The target is an SRPBCC family protein from Bacillales.

Target sequence: MIEWKEEVVIKQHIEKVWELFSEENKQRIMPKVESSKLVHEEPGMVGSKYVEKYREGKRVETYIVEVKGYEDLPHFKYKRISFVLAHAFEVDLSFQLEKISENETRFIYAGSNKGLNFVGKALMKLGGQKNNLKVVYEFLERVNNEALLEN

Starting nanobody, numbered sequentially along the chain: QVQLQESGGGLVQAGGSLRLSCAASGTLPGKVVFGWYRQAPGKERELVAGILNERDTDYADSVKGRFTISRDNAKNTVYLQMNSLKPEDTAVYYCAVMSGFNTELGLIYIYWGQGTQVTVSS

Computed backbone of the complex, before any changes:
């Protein structure tokens, strides 16, 4: 299992940063997600499910995302999701925003990736922590850059 | 860019044996997992055997005790010894190198060979 918790301070208002986590803006922060379609809706979001398609080269992976946590408050935003990829990995992600000021937001990106079979577990043994941190920092940078394009 | 070349397939009688080889050439993307997959007509491609190293191997239940995966790190070659073959083992067998992961969504990066046909007659 690989786990991470990393943060960045974004020089943007919390509501503008939060707009990036809407379904309309998903491709801005996750450009390889070709589609995301709501297939089950629960009041309050938790338990809602989306069918997503993800492209990596020639391969398209289809998976079900479940919302595990959701908060949308003026000074605190939170979204947690989980899904299984390629029958090999269980992924749990959380996105947390904390208002610092009218022009500064703390973004906390946390999650885990657990190998479910031999391939998943073997790849974890090959030292995924350093490679995972590269991907995590690239995501933080993308969210930061996209947030600074908001007016 | 890694390239994979399978060999050793063919036609064999039920109860017979075959040994598949897969030679990896070019630059490997660091440490990798090797696997043999198979795909029968009208079915999805399935993992038959995987190997990280001599101590870390795994097999599909349908082939346990009959198939053995091994690798020669000096030659970047992986082998599948197939014994006690059955007609249901008939498929195209693909060598695979699996590396890279932890994209935003944890995808597995898979490089495939072209495949080699194994046909087991009754």
């Amino acid at each position: 299992m690989i786990e991470w918790k990393e943060e960045v301070v974004i020089k943007q208002h919390i509501e503008k940063v939060w707009e990036l986590f809407s379904e309309e803006n998903k491709q801005r922060i996750m450009p390889k997600v070709e589609s995301s379609k709501l297939v089950h809706e629960e009041p309050g979001m938790v338990g809602s499910k989306y069918v997503e398609k993800y492209r990596e080269g020639k391969r398209v992976e289809t998976y079900i995302v479940e919302v595990k946590g959701y908060e949308d408050l003026p000074h605190f935003k939170y979204k947690r999701i989980s899904f299984v990829l390629a029958h090999a990995f269980e992924v749990d992600l959380s996105f947390q925003l904390e208002k610092i000021s009218e022009n500064e937001t703390r973004f906390i990106y946390a999650g885990s990736n657990k190998g479910l079979n031999f391939v998943g577990k073997a790849l974890m043994k090959l030292g995924g922590q350093k490679n995972n941190l590269k991907v995590v920092y690239e995501f933080l940078e993308r969210v930061n850059n996209e947030a600074l394009l908001e007016n | 860019q890694v390239q994979l070349q399978e060999s050793g397939g063919g036609l064999v009688q039920a109860g017979g044996s075959l040994r598949l080889s897969c030679a990896a050439s070019g630059t490997l993307p660091g440490k990798v997992v090797f696997g043999w997959y198979r795909q029968a007509p009208g079915k999805e491609r399935e993992l038959v055997a995987g190997i990280l190293n001599e101590r870390d191997t795994d097999y599909a239940d349908s082939v346990k005790g009959r198939f053995t995966i091994s690798r020669d790190n000096a030659k970047n070659t992986v082998y599948l010894q197939m014994n006690s073959l059955k007609p249901e083992d008939t498929a195209v067998y693909y060598c695979a190198v699996m590396s890279g992961f932890n994209t935003e969504l944890g995808l597995i990066y898979i490089y495939w060979g072209q495949g080699t046909q194994v046909t087991v007659s009754s």

Every structure and every effect on binding described here is a computed prediction, not a measurement.

Were the binder to take on T103V in CDR3, the predicted result would be essentially no change in binding. The mutation trades a hydroxyl for a methyl group, but neither version settles into a reliable position on the target, so there are no contacts to compare. The starting design remains the current lead.

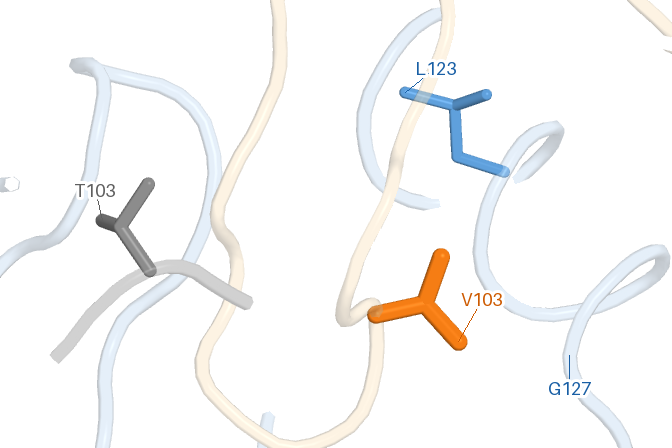
T103V near target L123 and G127, with the old binder laid onto the new pose, the old side chain gray, the new one orange and target residues blue. These views use one predicted model apiece and draw its polar contacts as dashes; the text counts only contacts that most of the models share.

Against the target, the variant combining T57I in CDR2 with F101Y and I108P in CDR3 is predicted to perform on par with the current lead. Its placement is still uncertain, so it says little about these positions, and the mutations are dropped.

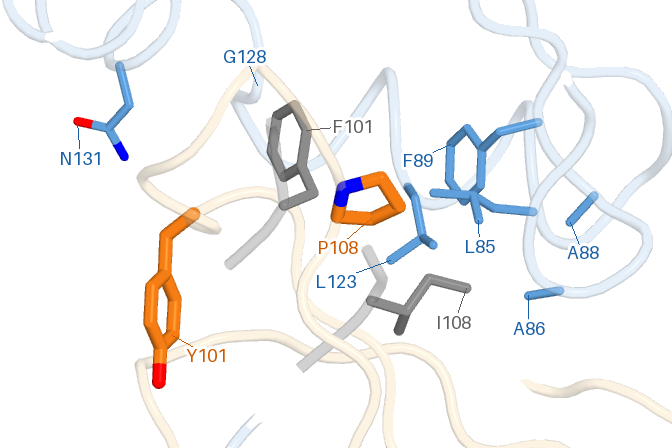
F101Y and I108P, with target residues including L85, F89 and L123.

For binding to the target, T57K in CDR2 together with I110V in CDR3 is predicted to be beneficial. A defined binding arrangement now emerges. K57 only grazes target F118, while V110 rests against target A86 and hydrogen-bonds through its backbone to target R59. The smaller valine may let CDR3 sit closer, though the two mutations cannot be judged separately. Both are carried forward.

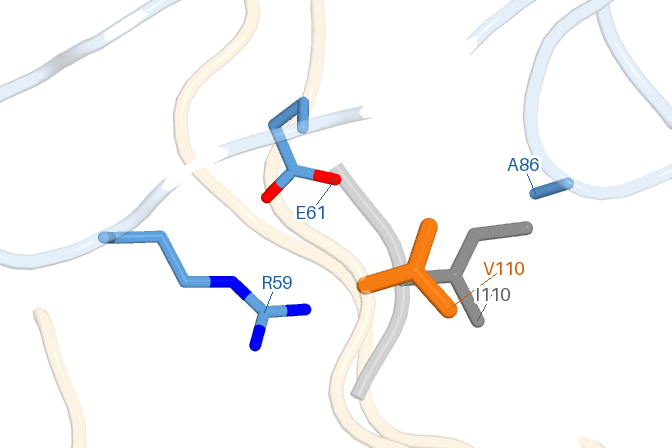
I110V with target R59, E61 and A86, the old binder laid onto the new pose.

Adding D56N in CDR2 and G106Y in CDR3 would be expected to improve binding. Position 56 stays against target F118 but gives up a salt bridge to target K125. G106 only brushed target L85, F89, V91 and N113, whereas the tyrosine lies against target L93. Filling space beside these largely hydrophobic strand residues plausibly outweighs the lost charge pair. This variant becomes the current lead.

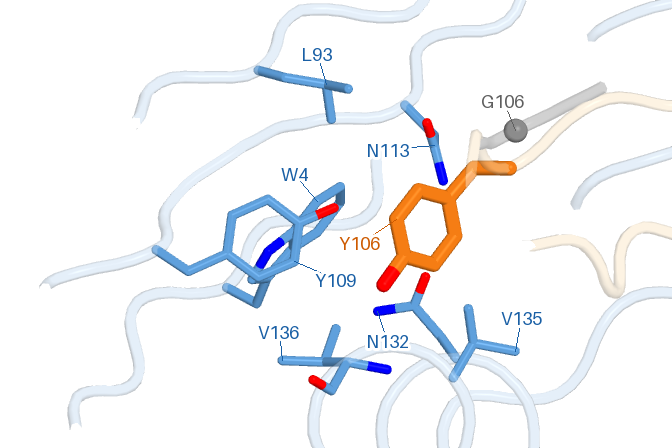
G106Y, with target residues including L93, N113 and V135.

The variant with G50A in CDR2 and G100S in CDR3 is predicted to perform worse than the current lead. G50 lay just within reach of target F118 and V119, and G100 of target L123. With both replaced, the binder has no dependable placement. Either site may be short of room or may need glycine's backbone freedom. Neither mutation is kept.

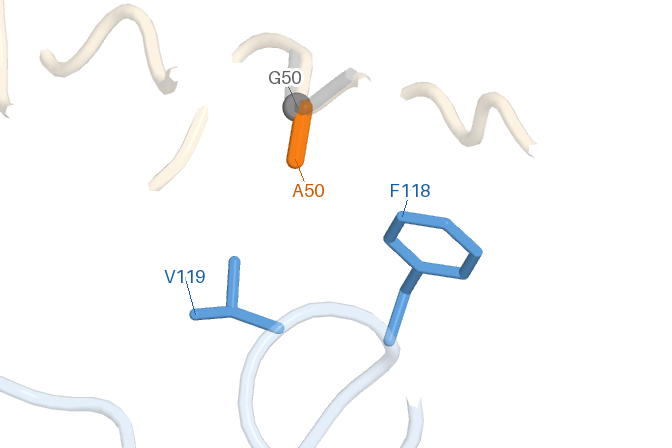
G50A with target F118 and V119.

In CDR3, the combination of E104I, L105F and V110I is computed to be harmful to binding. In the current lead, E104 lies against target P31 and K32, L105 meets target M30, and V110 touches target A86, with its backbone now bonded to target E61. The variant's position is too uncertain to assign contacts. Extra bulk or the loss of the glutamate could be responsible, and all three mutations are discarded.

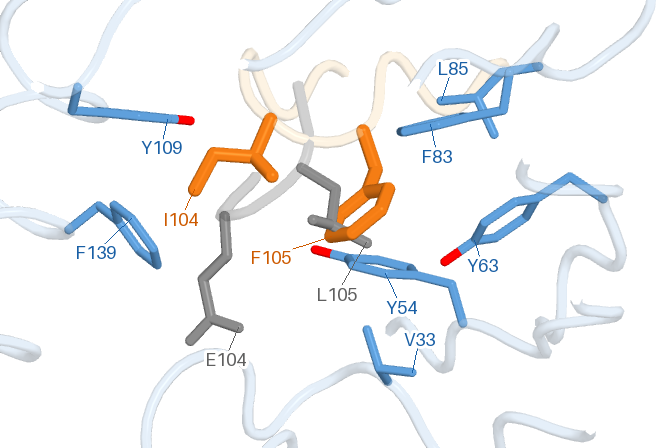
L105F and E104I, with target residues including V33, Y54 and F83.

Were the binder to take on G50A with G100H, the prediction would be weaker binding. The glycines' light contacts with target F118, V119 and L123 again give way to an unsettled complex. G50A is the common suspect in this variant and the G100S one, although both also put a polar residue near a target leucine. The current lead stands.

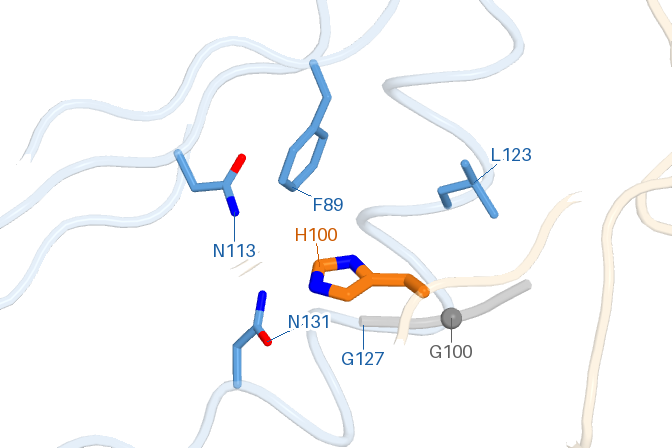
G100H, with target residues including F89, L123 and G127.

Against the target, the CDR3 variant N102R, L105M and Y109R is predicted to outperform the current lead. N102 only skimmed target N131 and V135, but the longer arginine lies along both and hydrogen-bonds to the N131 backbone. The flexible M105 keeps leucine's contact with target M30 and adds target Y54, F83 and L93. Binder Y109 rested against target E56 and R59, and its arginine replacement forms a salt bridge with E56, at the price of sitting near the positive R59.

Elsewhere, binder E104 gains contact with target F139 and a backbone hydrogen bond to the target's own Y109. Binder L107 reaches target I2, while binder L47 leaves target N117. Any of the three mutations could contribute, and all are kept.

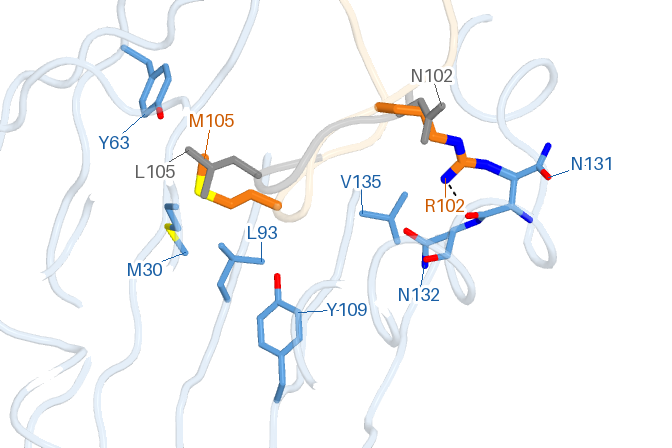
L105M and N102R, with target residues including M30, L93, N131 and V135.

For binding, F101R with R109Y in CDR3 is predicted to be detrimental. Neither residue at 101 makes a consistent contact. Restoring tyrosine at 109 replaces the salt bridge to target E56 with a faint touch, and binder T103 and E104 lose target Y54 and F139, respectively. The missing charge pair is the likeliest explanation, though it is not tested alone. The current lead is retained.

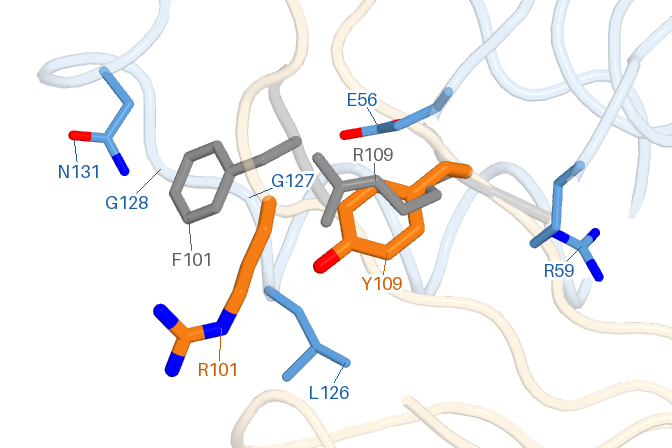
R109Y and F101R, with target residues including E56, R59 and L126.

Introducing G50F and D58G into CDR2 would bring a large predicted loss of binding. D58 lay against target F118, with G50 close to F118 and V119, and the variant has no trustworthy placement. A phenyl ring might seem suited to this hydrophobic helix, but it may not fit where glycine sat, and D58G also removes a contacting side chain. Both are dropped.

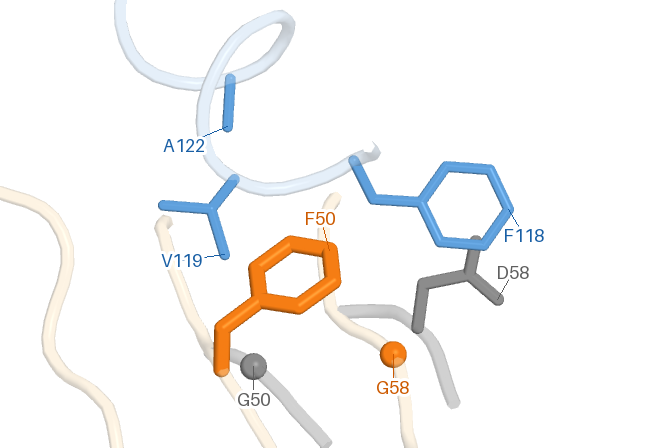
G50F and D58G with target F118, V119 and A122.

The CDR3 variant G100P, M105I and L107S is predicted to bind better than the current lead. Proline makes firmer contact with target L126 and G127 than glycine did, and may stiffen the loop, so position 100 does not require glycine.

The other two mutations shed contacts. I105 keeps target M30 and L93 but loses Y54 and F83. L107 met target I2, F89, N113 and N132, with a backbone hydrogen bond to N113, whereas serine only brushes target L85, F89 and N113. Binder T103 and Y106 also leave target Y54 and V91, respectively. The contacts alone do not explain the gain, but all three mutations go forward.

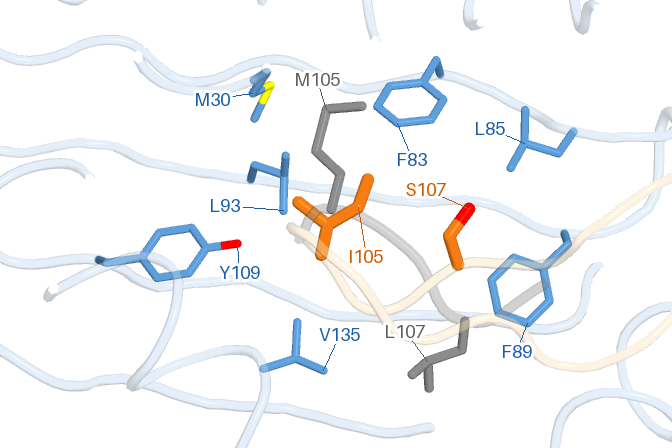
M105I and L107S, with target residues including M30, F83, F89 and L93.

For binding to the target, G50S and D58I in CDR2 with Y106T in CDR3 are predicted to be very harmful. Locally, little looks amiss. S50 still grazes target V119, I58 adds V119 to the existing F118 contact, and T106 meets target L85, whereas Y106 has by now no consistent partner. However, binder V33, R45 and L47 lose target A122, H87 and V119, respectively. This suggests that the body of the nanobody sits less well, and the variant is set aside.

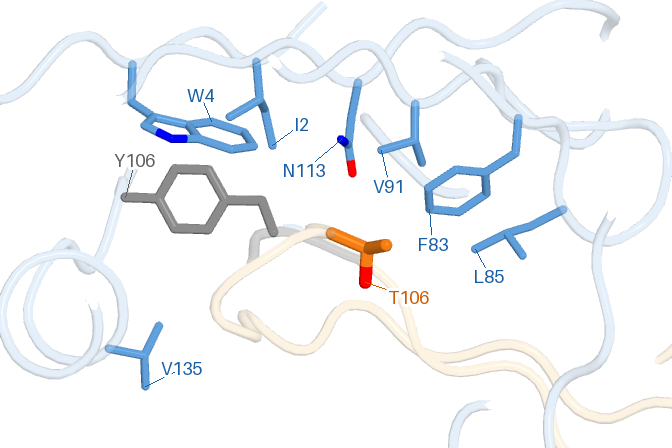
Y106T, with target residues including F83, L85 and V91.

Were CDR3 to take on R102G and R109G, predicted binding would fall sharply. Position 102 loses target V135 and only skims target E56, while 109 loses its salt bridge to E56 and scarcely reaches target R59. Binder F101 also leaves E56. New contacts from binder E104, I105 and V110 to target K32, F139 and R59, respectively, apparently cannot compensate, and the glycines may also loosen the loop. Both arginines stay.

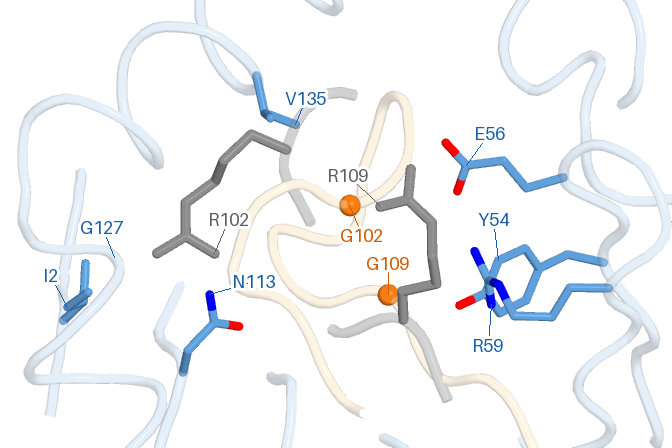
R102G and R109G, with target residues including E56, R59 and V135.

Against the target, the T103G variant is predicted to do better than the current lead, and here a single CDR3 mutation can take the credit. Threonine and glycine alike make only glancing contact with target Y54 and V135, but their neighbors shift. Binder R102 gains target N131, despite approaching the positive target K134, and binder E104 gains target M30. Glycine probably gives them the room or flexibility to settle, and it is carried forward.

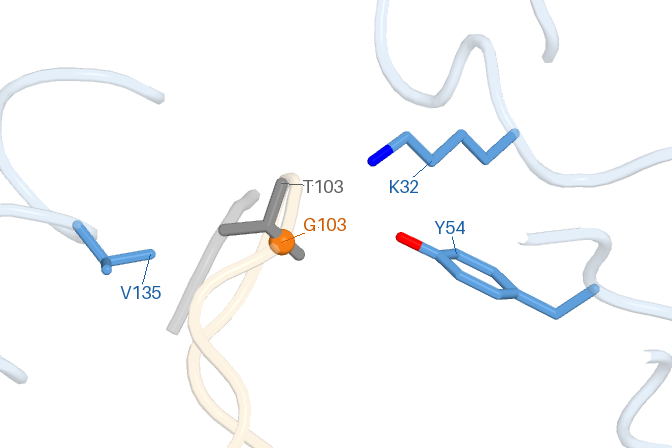
T103G with target K32, Y54 and V135.

Combining E104S and I108V in CDR3 is predicted to be strongly harmful to binding. E104 lay against target M30, P31, K32 and Y54, hydrogen-bonding to Y54 and the K32 backbone. The short serine retains only the bond to Y54. V108 keeps target F89 and L123 but loses L85. Binder Y106 swaps target N131 for target Y54 and Y63, and binder R102 loses target V135. Both shortened side chains seem to lack the necessary reach, and neither is kept.

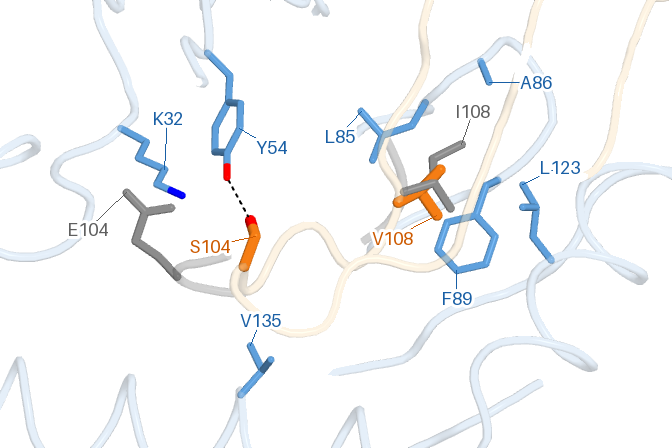
E104S and I108V, with target residues including K32, Y54, L85 and F89.

With G50T in CDR2 and R102I and E104Y in CDR3, the expected result would be a large loss of binding. The variant replaces the small residue beside target F118 and V119, the arginine hydrogen-bonded to target N131, and the glutamate bonded to target K32 and Y54. No reliable placement remains, so the blame cannot be divided. The current lead is unchanged.

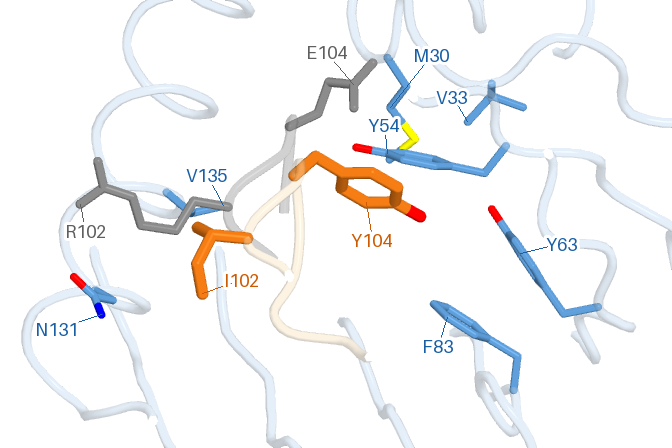
E104Y and R102I, with target residues including M30, Y54, N131 and V135.

The best design overall is therefore the T103G variant, which also carries D56N, T57K, G100P, N102R, L105I, G106Y, L107S, Y109R and I110V. It is predicted to bind far better than the starting nanobody, with a confidently modelled interface.

Final sequence: QVQLQESGGGLVQAGGSLRLSCAASGTLPGKVVFGWYRQAPGKERELVAGILNERNKDYADSVKGRFTISRDNAKNTVYLQMNSLKPEDTAVYYCAVMSPFRGEIYSIRVYWGQGTQVTVSS

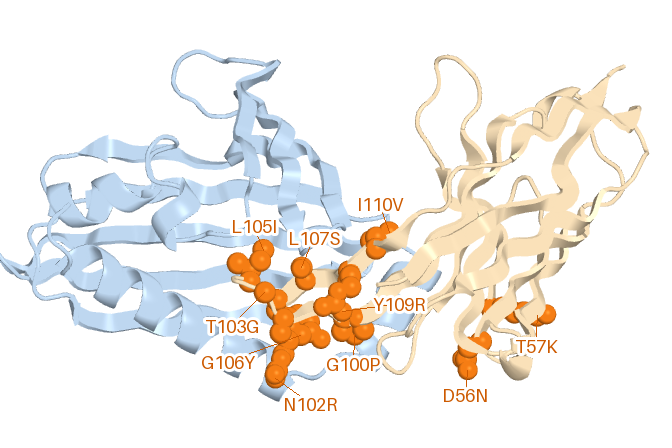
The final complex, with the target pale blue, the binder pale orange and side chains that differ from the start as orange spheres.

The predictions favor a binder whose CDR3 combines hydrophobic contact with long polar side chains. Aliphatic residues suit the target's nonpolar strands, with binder I105 against target F83 and L93, and binder I108 against target L85 and F89 as well as the helical L123. Glutamate at 104 reaches target Y54 and the M30 to K32 loop, and arginine at 109 pairs with target E56. Arginine at 102 and tyrosine at 106 cover target N131 and V135, with the tyrosine also bonding to the target G128 backbone. Compact residues appear to help these settle: proline at 100, valine at 110 and, most clearly, glycine at 103.

The rest of the nanobody supplies a second surface. Its Y37, R45 and W112 meet the target loop at A86 and H87, while its V33, L47, L52, D58 and M98 cover the helix from F118 to L126.

The predictions argue against replacing G50, E104 or either arginine at 102 and 109, and more tentatively against changing D58 or shortening I108. Each of these changes appears only alongside other mutations, so the individual costs remain inferences.